# Shaping a nanobody against a MarR family protein

The target is a MarR family protein from Alphaproteobacteria, possibly a single domain of it. Its modelled binding site is mostly helical, with charged side chains beside a hydrophobic patch.

Target sequence: MQKKALDGYISYALATAHRSVDMSIKARLKKHGVQLEAWRIMECLNAENHLTMGALAKAVLINPPTLSKLVDRMVSDGLVHRLIAVSDHRQINLLLTDLGRHRMLKIRKDVEDQDEVLIGKLDGREQSVLIDLLFKLSN

Starting nanobody: QLQLVESGGGLVQAGGSMRLSCAASRNIHSFYLGWHRQAPGKQRELVAKIRRGTTDYADSVKGRFTISRDNTKNTVYLQMNSLKVEDTAVYYCAAVGFMVHADYWGQGTQVTVSS

A model of the two together, with the target as the first chain:
């Protein structure tokens, strides 16, 4: 196999791994009719109260204009409610609906199953080291 | 945003057992959880980690310590058996979250193993 010009760069290796993982999880999510980012929004709202739109965009790894459009669709689909925080008008509170929470939990099961398939390529020590290294590179 | 509070430390004789608990202020489902320890004059070291049932242990504690979690109580545990004097340290609970781009640490709990 001929060596490619990009093979020596860690940034390219990470992009390649990301693309492979991303494709596999999106294939699993297809039956739910929900974008990966929409599920990530629902997980964030289940886990964390009182996020700003900027903080949420950072957490789900999309830019704020894209997040705003996705949130508008999710409100229209009945997955989230949009509220205005009385004590801080700059803060926009989003809440999961019962439908949103139910959908999030169903999708979570498939995401966890796929994550186990991916991680199953690694033993417990390799998993631990990988997570530590990814955290170092992300901070 | 996430608060961790350790409990269960104290004085124990060598050969004894102790169970540490770490209470989280909210849902820990998405966090990578672990225990670290720091003996006097030494660097903090990993003791155990847990991710959705997959565990990893420092070689010095493997077979003697068991990490576990209870998501319904938002609590992570460290069961420490066959304790040795060299296990004397301050034990810290830790959580790592990629979603919030942060790690969180408890205040620590002292474990002292007397000979």

All structures and binding effects here come from computational prediction, not laboratory measurement. Residues are numbered sequentially along each chain, not by an antibody scheme. Each candidate is built on and compared with the template, the best design so far.

## The charged contacts and neighboring loops

Problem: In the binder's CDR2, R51 forms salt bridges with target D115 and E116, while D56 pairs with target R125 and hydrogen-bonds to S128. Is the binder weaker or stronger with R51K and D56P?

Solution: Much weaker, the model predicts, and no reliable pose emerges. Lysine's shorter reach or proline's missing charge and rigid backbone could be responsible.

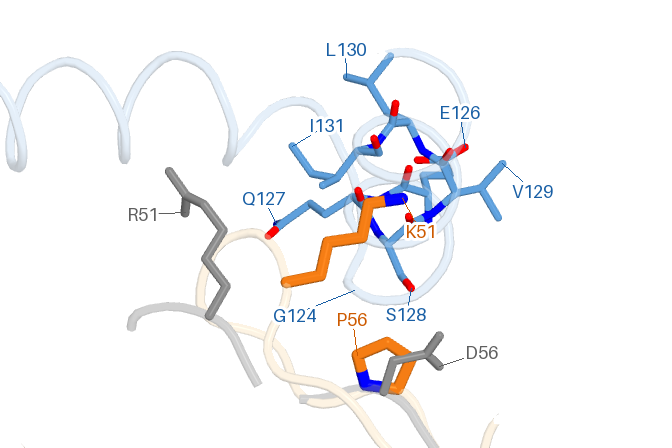
D56P and R51K overlaid on the template's pose near target G124, Q127 and S128, with old side chains gray, new ones orange and target residues blue. In every panel, a dashed line is a polar contact in that particular model; the description keeps to bonds found in a majority of the models.

Problem: Binder H29 in CDR1 rests against target R108 and hydrogen-bonds to E112, while H101 in CDR3 grazes target K58, L61, F135 and N139. Do H29R and H101P compromise recognition?

Solution: Yes, predicted recognition is badly compromised, leaving the binder's placement uncertain. Arginine may repel target R108, or proline may distort CDR3.

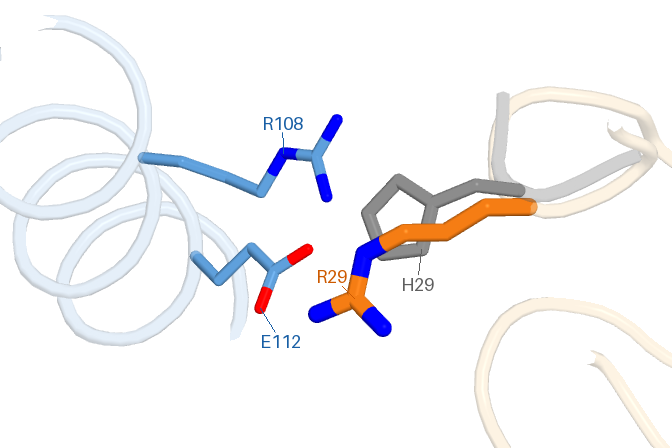
H29R overlaid on the template's pose beside target R108 and E112.

Problem: Binder T55 in CDR2 brushes target G124, and M99 in CDR3 lies against target C44 and A59. Is T55Y with M99F an upgrade?

Solution: No, a large predicted downgrade, without a dependable pose. Both replacements add rigid rings where there may be room only for smaller or more flexible side chains.

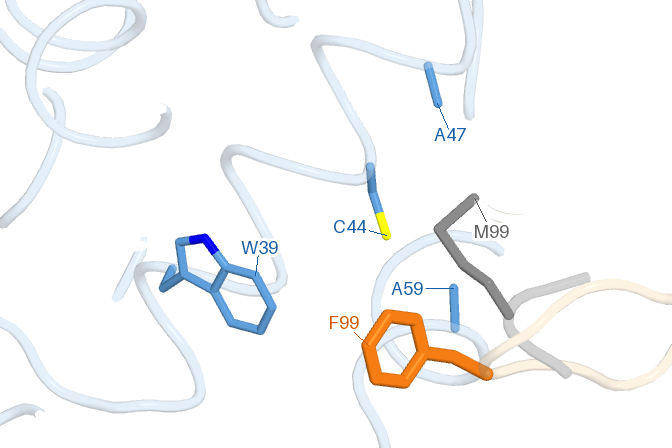
M99F overlaid on the template's pose near target W39, C44 and A59.

Problem: In CDR2, binder R52 touches target E112 and forms salt bridges with D115 and E116, while Y57 makes a backbone hydrogen bond to target R125. If we introduce R52Y and Y57G, should we expect improvement?

Solution: No, expect a steep decline, with no convincing complex. Removing a positive charge from this acidic patch is a plausible cause, and glycine may also loosen the backbone.

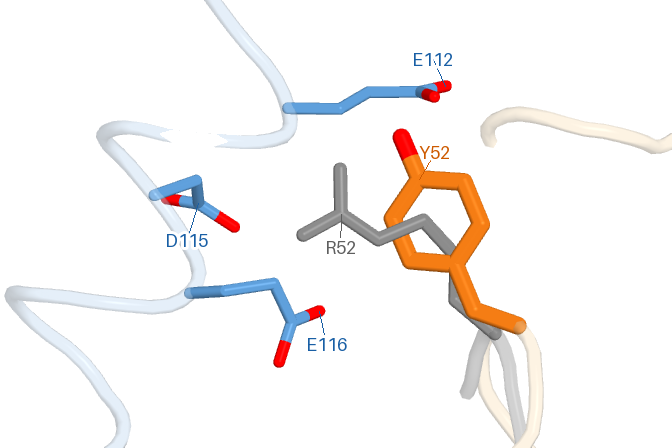
R52Y overlaid on the template's pose beside target E112, D115 and E116.

Problem: Binder H29 contacts target R108 and E112, L33 in CDR1 has no lasting target contact, and H101 skims the surface around target F135. Is binding preserved with H29Y, L33V and H101L?

Solution: No, predicted binding is greatly reduced. Without a trustworthy pose, contacts cannot identify the cause. L33V might disturb the nanobody's own packing, or H101L might remove a useful polar group.

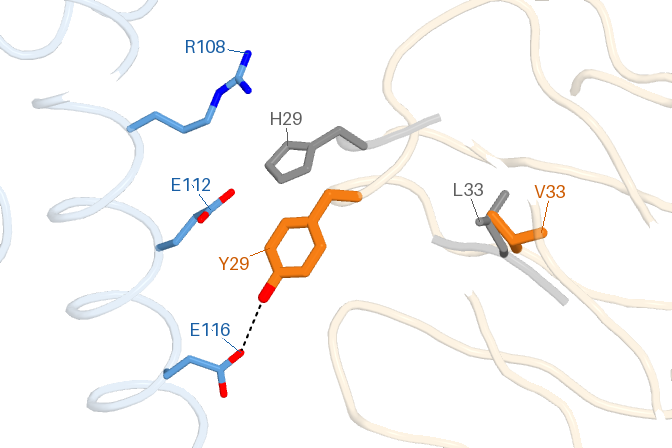
H29Y and L33V with target R108, E112 and E116.

Problem: Binder R52 pairs with target D115 and E116, while A102 in CDR3 lightly touches target F135. Do R52G and A102G make the binder weaker or stronger?

Solution: Far weaker in the prediction, with no settled placement. Like tyrosine, glycine at position 52 offers the acidic patch no opposite charge, and the added glycines may make both loops too mobile.

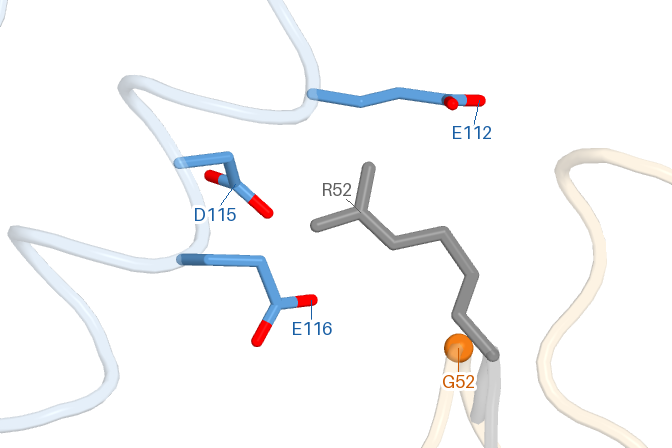
R52G overlaid on the template's pose beside target E112, D115 and E116.

Problem: Binder N27 in CDR1 lacks a stable target contact, Y57 bonds through its backbone to target R125, and G97 in CDR3 grazes target F135. Do N27S, Y57H and G97P compromise recognition?

Solution: Yes, modelled recognition suffers severely, and the pose is unresolved. The old side chains contribute little direct contact, so a change in loop shape, perhaps from proline, is a reasonable suspicion.

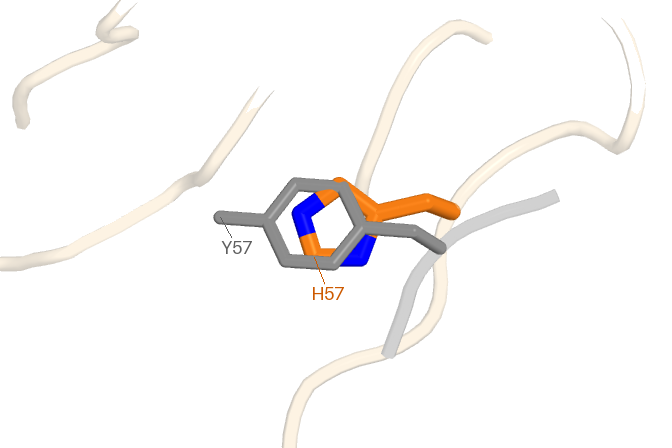
Y57H, with no target residue near enough to draw.

Problem: Binder K49 in CDR2 forms a salt bridge with target D132, and G97 just reaches target F135. Is K49T with G97K an upgrade?

Solution: No, a major computed downgrade, with no credible pose. Threonine cannot supply the salt bridge, and a long, charged lysine may fit poorly beside the hydrophobic patch.

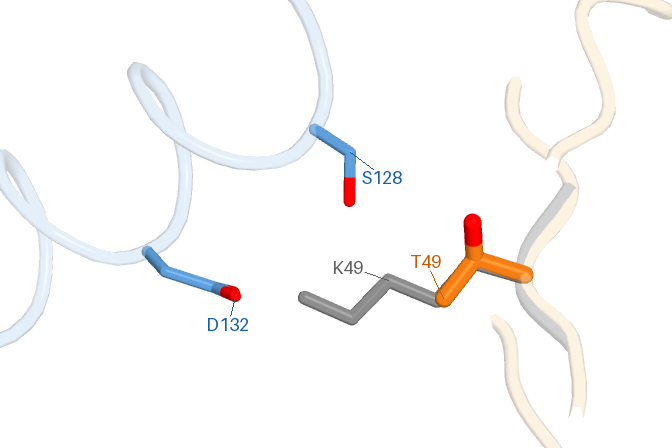
K49T overlaid on the template's pose near target S128 and D132.

Problem: Binder R26 in CDR1 pairs with target E48, and D56 engages target R125 and S128. Should we expect R26K and D56R to improve the binder?

Solution: No, expect a sharp decline, with the binder no longer reliably placed. R26K keeps its charge, so the likelier cause is D56R, which would set a positive charge against target R125.

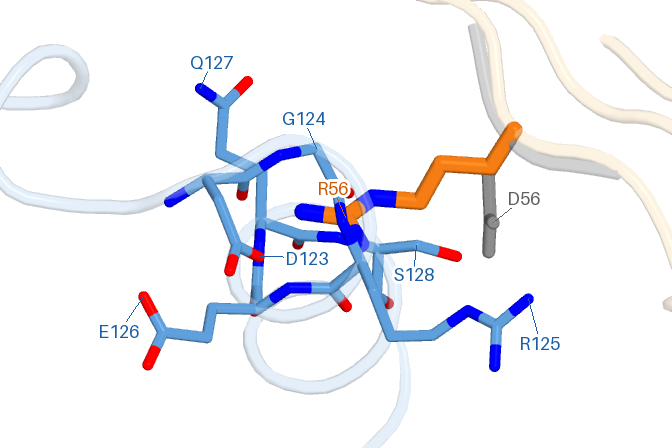
D56R overlaid on the template's pose near target G124, R125 and S128.

## The hydrophobic patch and the CDR1 edge

Problem: Binder Y32 in CDR1 sits against target I131, and V96 in CDR3 against target F135. Is binding preserved with Y32F and V96L?

Solution: Preserved and improved, by prediction, and this candidate becomes the template. Both residues keep their partners, and binder K49 gains a hydrogen bond to target S128. Shedding a hydroxyl and enlarging an aliphatic side chain may each suit this nonpolar surface, though their effects cannot be separated.

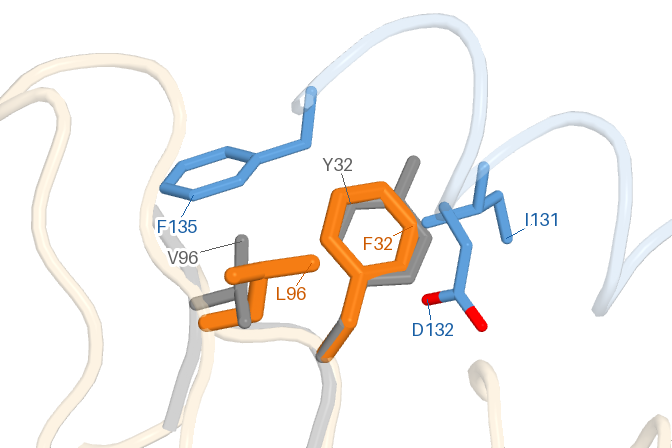
V96L and Y32F with target I131, D132 and F135.

Problem: Binder H29 now hydrogen-bonds to target R108 and E112, and Y57 retains its backbone bond to target R125. Is the binder weaker or stronger with H29E and Y57D?

Solution: Neither, as predicted binding is about the same, and the template stays. Binder E29 has no persistent contact, while D57 keeps the backbone bond, which apparently needs no ring. Binder K49 trades its hydrogen bond to target S128 for packing, and M99 loses contact with target A59. The contacts do not explain why these losses cost so little.

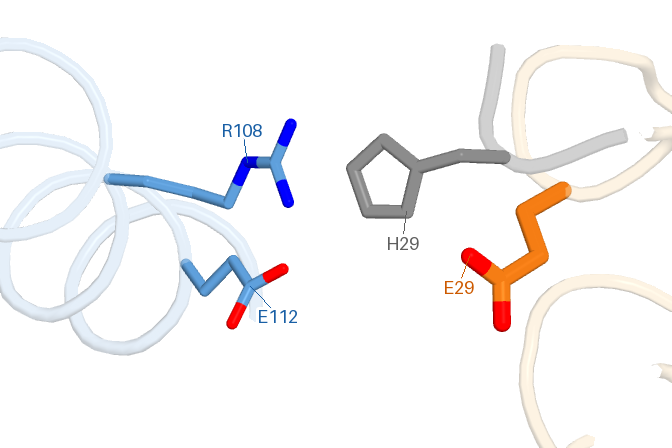
H29E with target R108 and E112.

Problem: In CDR3, binder F98 nestles among target I131, L134 and F135, and M99 touches target A59. Do F98I and M99W compromise recognition?

Solution: Yes, computed recognition falls drastically, and no clear pose remains. Isoleucine may cover the patch less fully than phenylalanine, while tryptophan may be too bulky at position 99.

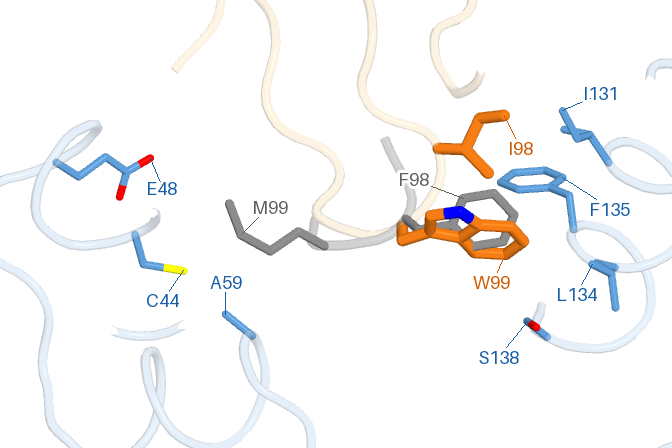
F98I and M99W with target C44, A59, I131, L134 and F135.

Problem: Binder H29 leans on target R108 and hydrogen-bonds to it and E112, while G97 brushes target F135. Is H29Y with G97S an upgrade?

Solution: Yes, a large predicted upgrade, and both replacements enter the template. Binder Y29 lies against target R108 and hydrogen-bonds to E112, while S97 still only grazes target F135. The larger ring may suit arginine's flat face, or serine may steady CDR3. The earlier decline with H29Y therefore probably reflects its companion replacements or the different template.

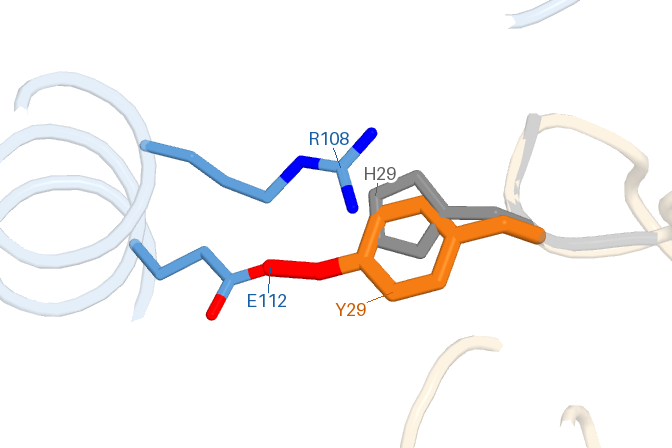
H29Y with target R108 and E112.

## CDR2, CDR3 and the rim of the site

Problem: Binder D56 touches target G124, pairs with R125 and hydrogen-bonds to S128, while F98 covers target I131, L134 and F135. If we introduce D56L and F98P, should we expect improvement?

Solution: No, expect a heavy decline, without a well-defined complex. Leucine cannot make aspartate's polar contacts, and proline removes the aromatic surface while constraining CDR3. Either might be enough.

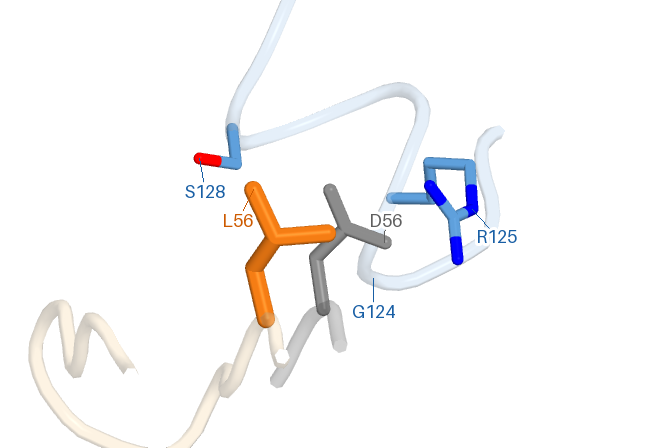
D56L with target G124, R125 and S128.

Problem: Binder R26 pairs with target E48 and hydrogen-bonds to the backbone of target A47. Binder T54 in CDR2 rests on target Q127, and S97 skims target F135. Is binding preserved with R26Y, T54S and S97V?

Solution: No, modelled binding is much reduced. Binder Y26 makes no lasting contact, S54 hydrogen-bonds to target Q127, and V97 hardly meets target F135. Elsewhere, binder Y29 gains packing against target E112, and M99 loses target C44. The lost salt bridge, the missing methyl at position 54 or a nonpolar residue at 97 could contribute, but none is isolated.

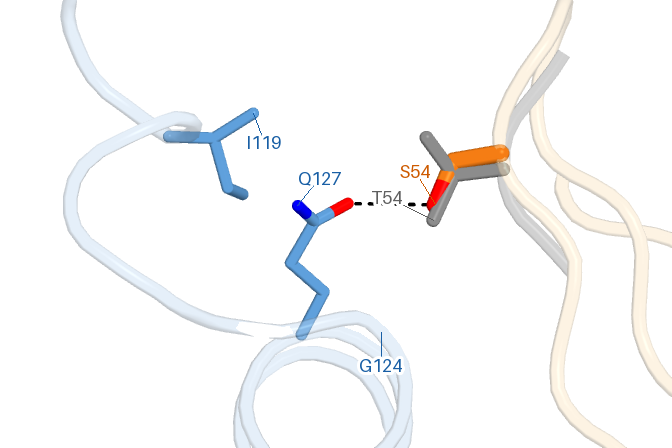
T54S with target I119, G124 and Q127.

Problem: Binder R26 engages target A47 and E48, S97 brushes target F135, and M99 lies against target C44 and A59. Is the binder weaker or stronger with R26Q, S97T and M99T?

Solution: Stronger, the model predicts, and all three are carried forward. Binder Q26 has no stable contact, T97 still grazes target F135, T99 keeps only target A59, and Y29 gains packing against target E112.

The contacts with target E48 and C44 thus appear dispensable, so their loss alone is unlikely to explain the preceding decline. Threonine resembles valine in shape but retains serine's hydroxyl, which may matter at position 97. The contacts do not clearly account for the gain.

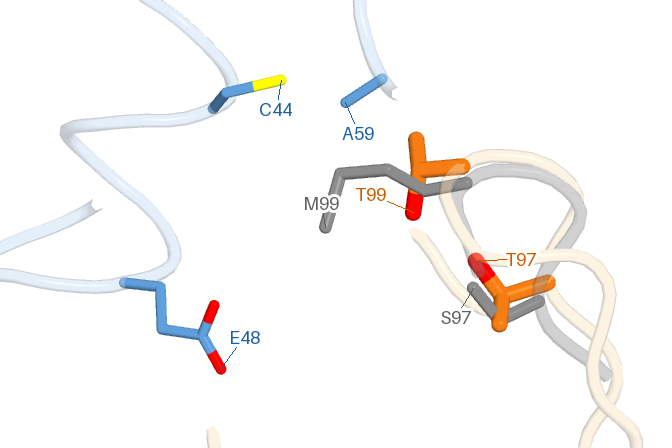
M99T and S97T with target C44, E48 and A59.

## The whole interface

The best design carries R26Q, H29Y, Y32F, V96L, G97T and M99T. Its interface is confidently modelled, and it is predicted to be far better than the starting nanobody.

Final sequence: QLQLVESGGGLVQAGGSMRLSCAASQNIYSFFLGWHRQAPGKQRELVAKIRRGTTDYADSVKGRFTISRDNTKNTVYLQMNSLKVEDTAVYYCAALTFTVHADYWGQGTQVTVSS

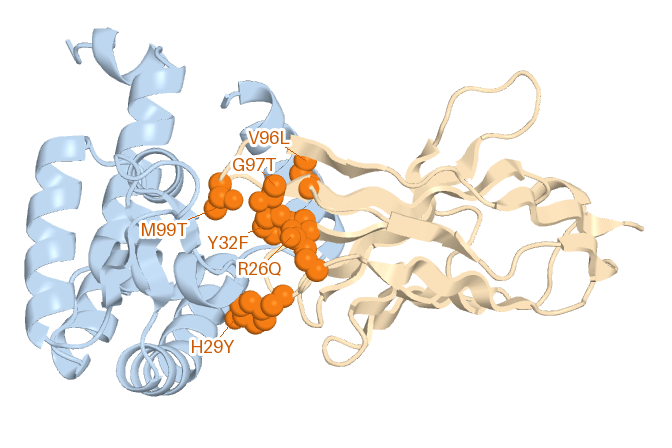
The final complex, with the target pale blue, the binder pale orange and side chains that differ from the start as orange spheres.

The predictions favor a CDR2 that complements the target's charges. Binder R51 and R52 face the acidic patch of target E112, D115 and E116, and binder K49 pairs with target D132. Binder D56, joined by framework D59, pairs with target R125.

They also favor nonpolar cover for target I131, L134 and F135, supplied by binder F32, L96 and F98. Around this patch, binder Y29 offers a ring and a hydrogen bond at target R108 and E112, T54 rests on target Q127, and H101 hydrogen-bonds to target S138 and the backbone of F135. Small hydroxyl-bearing residues appear to suit binder positions 97 and 99, while position 26 needs no charge.

Because every candidate combines replacements, single-position lessons remain inferences. With that caution, the predictions favor keeping the charged CDR2 residues and F98, and avoiding aromatic bulk at 99, lysine or valine at 97, and new prolines or glycines in the binding loops.